Interviewer: The target is a filamentous hemagglutinin N-terminal domain-containing protein from Pseudomonadota: MNTRFNKRIIALLVSTAITAPTLGGELPGGATVAAGNVSIGGNGNAMTVTQKSNTAIVNWNSFSVGQGQSVNFIQPSSSSAILNRVTGSTRSTIAGAVTGNGQVYLINPNGLC

The starting minibinder has 72 residues: DKKKMKKILVFIKPGTDDPEYNKKLKEYLTEKLRKRGYEPEIRINGDGDNYEEILENVEEILEEIDEWDKKQ

In silico complex, binder last:
């Protein structure tokens, strides 16, 4: 009997403390693969973008990375390249980590900071 | 909000951990992106492999940026 305070109650307490409207989530969103083979996964704090083609293009509605959050690009080789284009209307704020094992480009007509 | 120039963020795993090669790659990319009206922020992260393959894919990405800019 591990009726210890079960994980449900702990999760509920955390939920009520962090149910912020913004979700604190400044991770990229609204991805559409425009070229190449890309899948996107991860959790609410760490996004993983897995590129299987040598080059790829991904369009995003928004692309920001909040402090304490990360986006990691997993690419087939160090010569691989991915172009990330923001098609929405928000500026990109890169306060967290963006990493990759090849070339990662980010362009945003709305600006980067 | 500082400059009106288009900005591009580039994260590159270099072809080697040789600082002179990494410097030349950064200079090459900066020159090419500035000619296209971008002010690049280039961050080099970790070790890499063959820089000739890196350069081939750089050129492909630059062509895609050119096509994107035509639509803006």
């Amino acid at each position: 009997m591990n009726t210890r305070f079960n994980k449900r109650i702990i999760a509920l307490l955390v939920s009520t403390a962090i149910t912020a409207p913004t979700l604190g989530g400044e991770l990229p969103g609204g991805a559409t693969v425009a070229a190449g083979n890309v899948s996107i996964g991860g959790n609410g704090n760490a996004m993983t973008v897995t590129q299987k083609s040598n080059t790829a293009i991904v369009n995003w509605n928004s692309f920001s990375v909040g402090q304490g959050q990360s986006v990691n690009f997993i690419q087939p080789s160090s010569s691989s390249a991915i172009l990330n284009r923001v098609t929405g209307s928000t500026r990109s704020t890169i306060a967290g980590a963006v990493t990759g094992n090849g070339q990662v480009y980010l362009i945003n007509p709305n600006g980067l900071c | 909000d500082k400059k009106k120039m288009k900005k591009i963020l580039v994260f590159i795993k270099p072809g080697t951990d040789d600082p002179e090669y990494n410097k030349k790659l950064k200079e090459y990319l900066t020159e090419k992106l500035r000619k296209r009206g971008y002010e690049p922020e280039i961050r080099i992260n970790g070790d890499g492999d063959n820089y000739e393959e890196i350069l081939e894919n750089v050129e492909e990405i630059l062509e895609e940026i050119d096509e994107w800019d035509k639509k803006q």

Where do they meet?

Designer: The binder's first strand pairs with the target's edge from G102 to L106. Its second helix lies across the neighbouring sheet, over target T55, I57, A81, L83 and Y105. Every structure and binding outcome here is computed, not measured.

Interviewer: For binding, is the binder swap E64->R an upgrade or a downgrade?

Designer: A predicted downgrade. E64, on the second helix, rests against target I57. With arginine there is no reliable pose, so blaming the reversed charge is a guess.

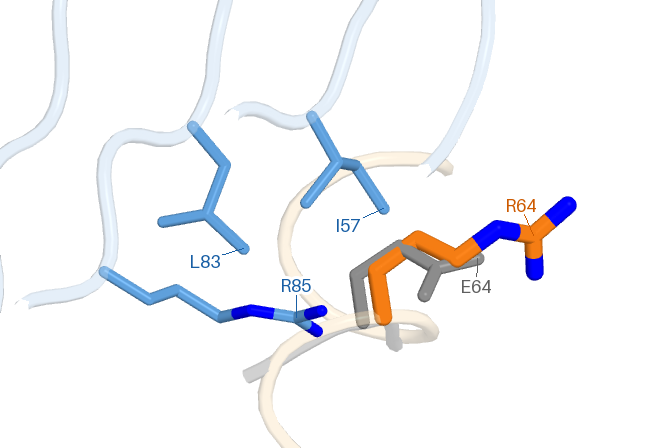
E64->R near target I57, L83 and R85, with the old side chain gray, the new orange and the target's residues blue. These views use one predicted model apiece and draw its polar contacts as dashes; the text goes by what most predictions agree on, which may be fewer bonds.

Interviewer: True or false: K7->R with W68->Y changes binding very little.

Designer: False; predicted binding deteriorates. First-strand K7 touches target L112, and helical W68 covers target R85, T87 and I107. Tyrosine's smaller ring may cover less, but the new pose is uncertain and neither swap is isolated.

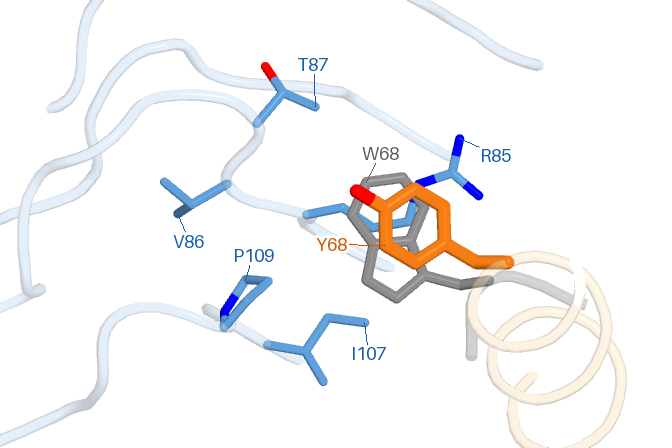
W68->Y laid onto the earlier pose, near target R85, T87 and I107.

Interviewer: Does K7->E with F11->M improve binding, or is it a liability?

Designer: It improves predicted binding, making this design the incumbent, our best so far. E7 still touches target L112 and adds a hydrogen bond to its backbone. Along the strand, flexible M11 keeps phenylalanine's contact with target V98 and backbone bond to V104, while its packing moves from V104 to T99. Either swap could be responsible.

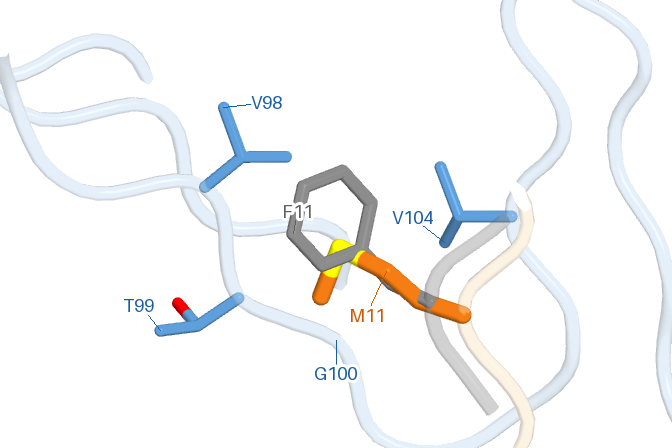
F11->M beside target V98, T99 and V104.

Interviewer: Is this binder improved by K13->G?

Designer: It appears so in the prediction, and the swap stays. Just past the strand, glycine gives up lysine's contact with target N101 but retains the backbone bond to G102. Binder P14 now meets target S78 and N101, suggesting that glycine lets the loop settle closer.

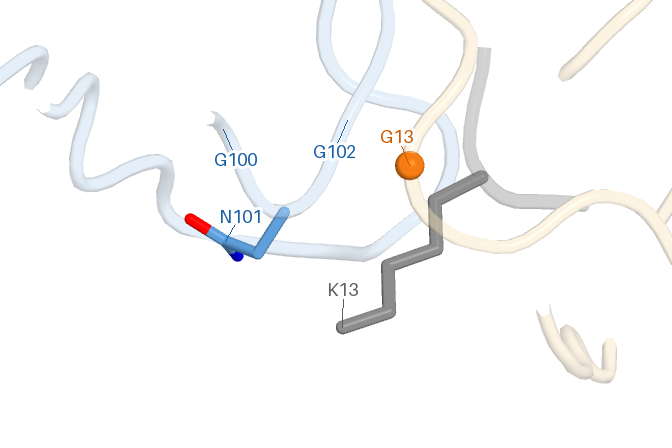
K13->G beside target G100, N101 and G102.

Interviewer: Is I54->F an upgrade or a downgrade?

Designer: A computed downgrade. On the second helix, I54 leans on target S79 and bonds through its backbone to Q103. Phenylalanine keeps both and packs against Q103, while binder N50 gains a hydrogen bond to S79. But binder I12 loses Q103, perhaps displaced by the ring.

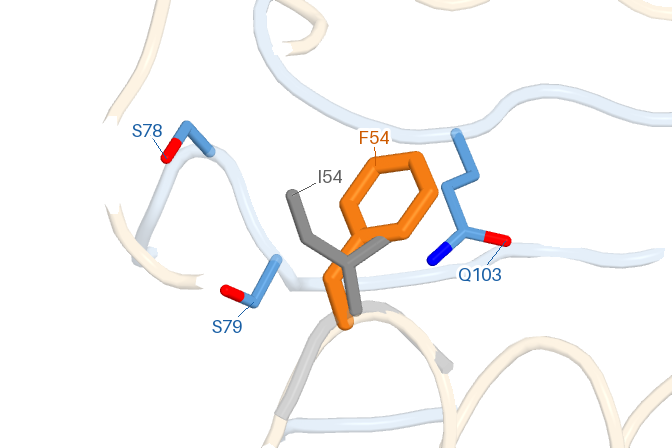
I54->F near target S78, S79 and Q103.

Interviewer: True or false: E7->W with I65->L makes little difference.

Designer: False; modelled binding deteriorates sharply. Tryptophan touches target L112 without glutamate's hydrogen bond. Helical L65 keeps target L83 and adds I107, yet binder I61 loses L83 and binder I54 loses its bond to Q103. The helix may be seated less well, though I can't separate the swaps.

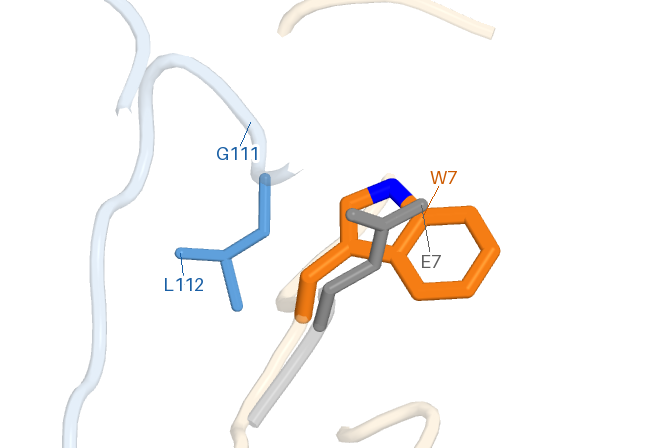
E7->W beside target G111 and L112.

Interviewer: Does I61->Y help, or is it a liability?

Designer: It's a large predicted liability. I61, midway along the helix, fits against target A81, L83 and Y105. Tyrosine also reaches T55 and I82 and bonds to A56's backbone, but the pose shifts. Binder I54 loses target S79 and Q103, and binder N57 loses its bond to target N54. The ring seems too bulky here.

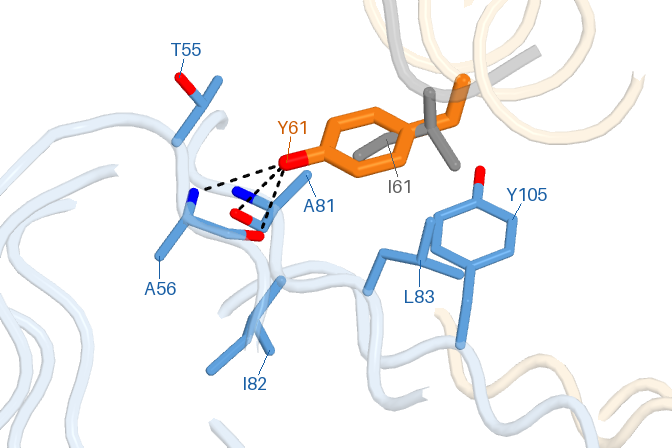
I61->Y among target T55, A56, A81, L83 and Y105.

Interviewer: Is the binder improved by I8->L?

Designer: It appears not; predicted binding worsens greatly. Both side chains touch target I107, but binder E7 loses its bond to target L112. Isoleucine branches next to the backbone, which favors strands, so it may hold this stretch in place better.

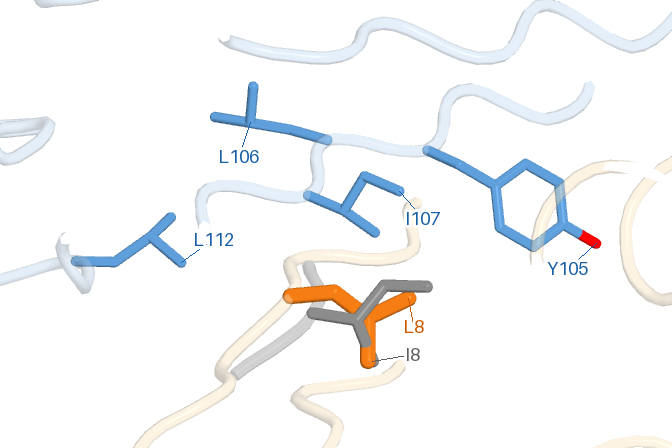
I8->L near target Y105, I107 and L112.

Interviewer: Upgrade or downgrade for E60->T?

Designer: Neither; a sideways move in the model, so E60 stays. From the helix, glutamate touches and hydrogen-bonds to target T55, which the shorter threonine only grazes. That bond apparently contributes little.

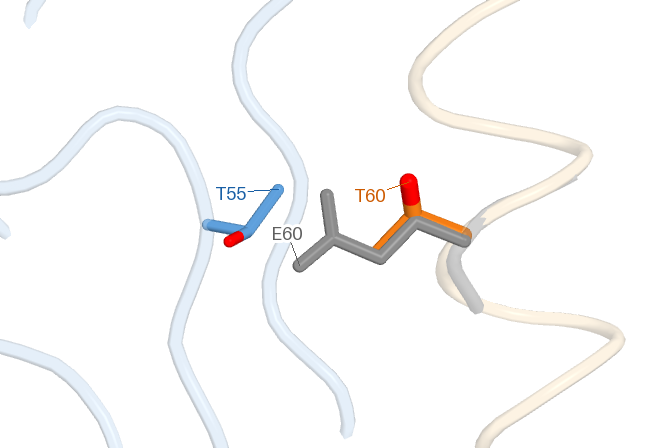
E60->T beside target T55.

Interviewer: True or false: I54->G changes binding very little.

Designer: False; computed binding falls steeply. Glycine hardly reaches target S79 or Q103, the backbone bond disappears, and binder I12 again loses Q103. Glycine also tends to loosen helices. Taken with phenylalanine, this suggests a position suited to a medium-sized side chain.

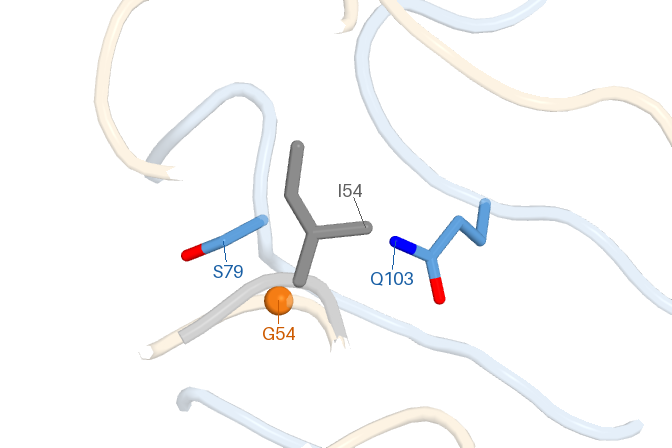
I54->G near target S79 and Q103, with the old binder laid onto the new pose.

Interviewer: Is N45->K an improvement or a liability?

Designer: It improves predicted binding and joins the incumbent. Neither asparagine nor lysine at this loop position makes lasting contact with the target, so the contacts don't explain the gain.

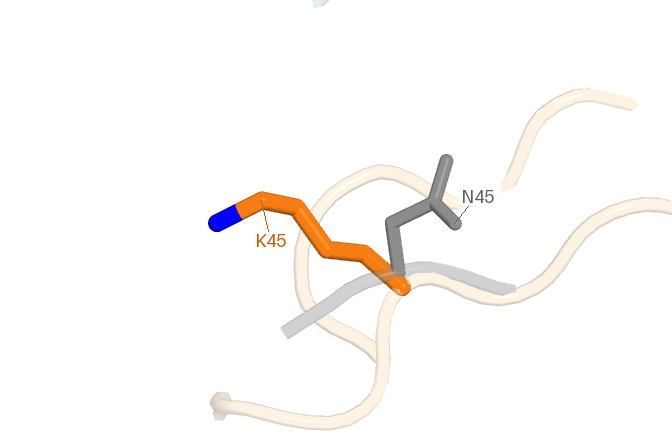
N45->K, with no target residue close enough to draw.

Interviewer: Does V10->L improve the binder?

Designer: It appears not; modelled binding becomes much worse. Both residues lie against target Y105 from the pairing strand, so the contacts offer no explanation. As at position 8, losing a branch next to the backbone may matter.

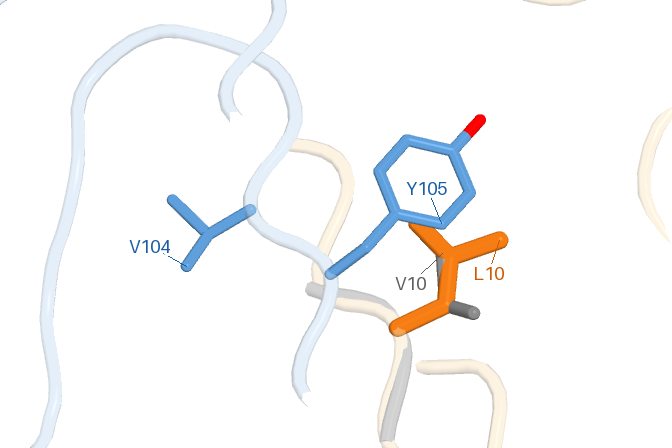
V10->L beside target V104 and Y105.

Interviewer: Is I12->V with E64->R an upgrade or a downgrade?

Designer: A predicted downgrade. At the strand's end, I12 presses on target Q103, whereas the shorter valine only brushes G102, Q103 and V104. R64 touches target I57 as glutamate does. Arginine also fares worse alone in the earlier design, so valine's share is unclear.

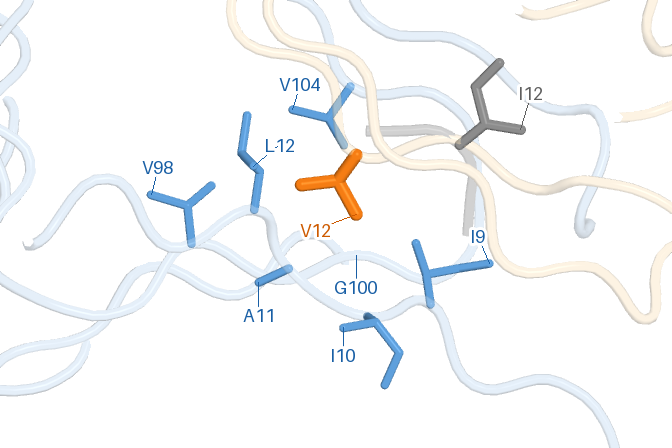
I12->V near target V98, G100 and V104, with the old binder laid onto the new pose.

Interviewer: True or false: D47->S leaves binding much as it is.

Designer: False; predicted binding improves, and we keep it. Aspartate in this loop has no stable target contact, and serine just skims target S78. Binder E53 gains contact with target S79, while binder P14 loses S78. Removing the charge may let the helix sit differently against that target loop.

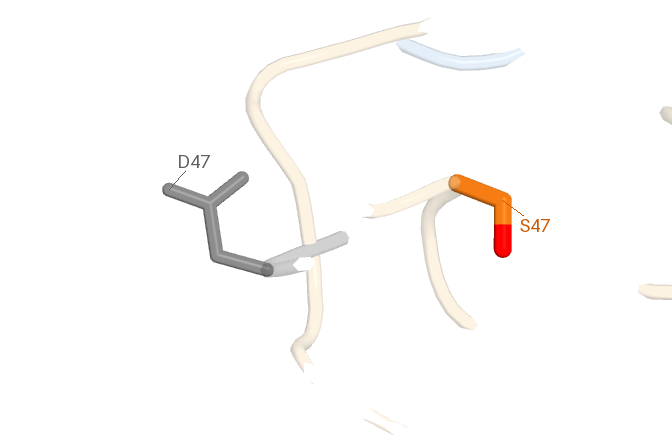
D47->S with the old binder laid onto the new pose and no target residue close enough to draw.

Interviewer: Does P14->F improve binding, or is it a liability?

Designer: It's a severe liability in the prediction. Proline only lightly touches target G100 and N101. Phenylalanine reaches target S78, but binder E53 loses S79. The ring may crowd that loop, or the binder may need proline's rigidity.

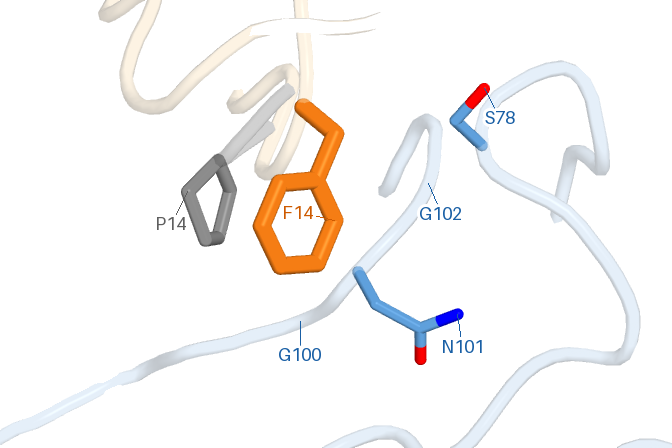
P14->F near target S78, G100 and N101.

Interviewer: Is the binder improved by E7->Y with E60->Q?

Designer: It appears not; expected binding worsens considerably. Q60 preserves glutamate's contact and hydrogen bond with target T55. Y7 touches target L112 but loses the bond to its backbone, as tryptophan does. That points toward position 7, without isolating it.

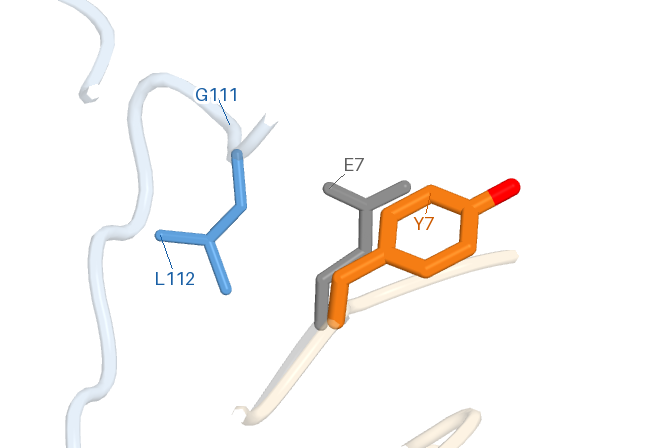
E7->Y beside target G111 and L112.

Interviewer: Is G13->M with P14->G an upgrade or a downgrade?

Designer: A large computed downgrade. Methionine keeps the backbone bond to target G102 and adds packing against G100 and N101. G14, like proline, makes only glancing contact. The loop may need glycine's freedom followed by proline's restraint, but either swap could cause the loss.

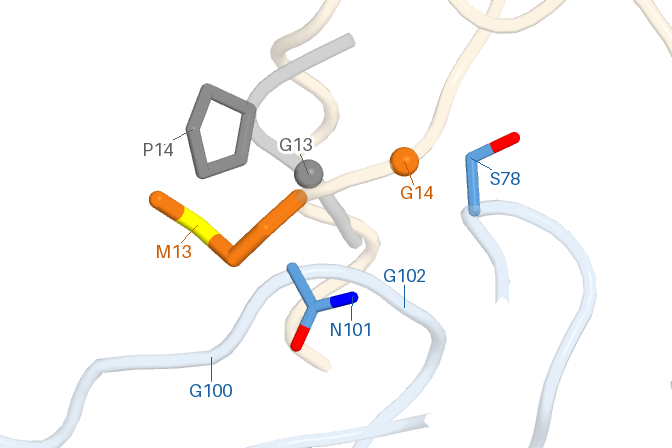
G13->M and P14->G near target S78, G100, N101 and G102.

Interviewer: Which design is best overall?

Designer: The one carrying K7->E, F11->M, K13->G, N45->K and D47->S. It has a confidently modelled interface and is predicted to bind far better than the start: DKKKMKEILVMIGPGTDDPEYNKKLKEYLTEKLRKRGYEPEIRIKGSGDNYEEILENVEEILEEIDEWDKKQ

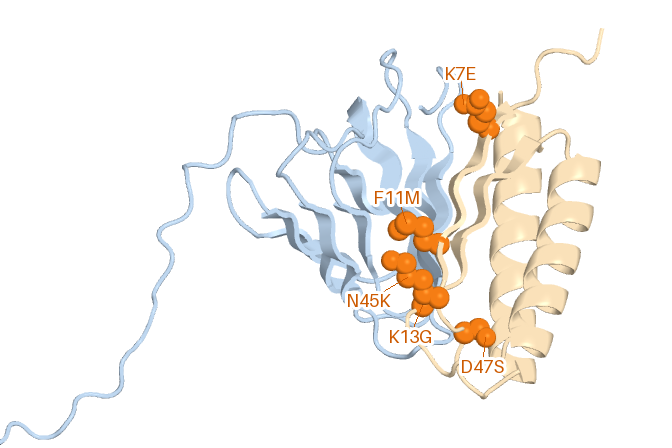
The final complex, with the target pale blue, the binder pale orange and side chains that differ from the start as orange spheres.

Interviewer: What does this target want from a binder?

Designer: The predictions favor a paired strand, with binder L9, M11 and G13 bonding backbone to backbone with target L106, V104 and G102. They favor branched I8 and V10 over target I107 and Y105, and I12 against Q103. E7, bonding to target L112, and M11, against V98, are supported as a pair. After the strand, they prefer glycine then proline.

On the helix, they favor medium-sized hydrophobic side chains: binder I54 at target S79, and I61 and I65 over target L83. W68's broad ring covers target R85, T87 and I107, though it is never swapped alone. Binder E53 and N57 hydrogen-bond around target S79, while position 60 tolerates threonine. Binder K45 and S47 are favored despite little direct contact.

They argue against leucine at binder positions 8 and 10, the aromatic rings tried at 14, 54 and 61 and probably at 7, glycine at 54, and arginine at 64. Extra contact from a larger side chain is not favored when it costs its neighbours theirs.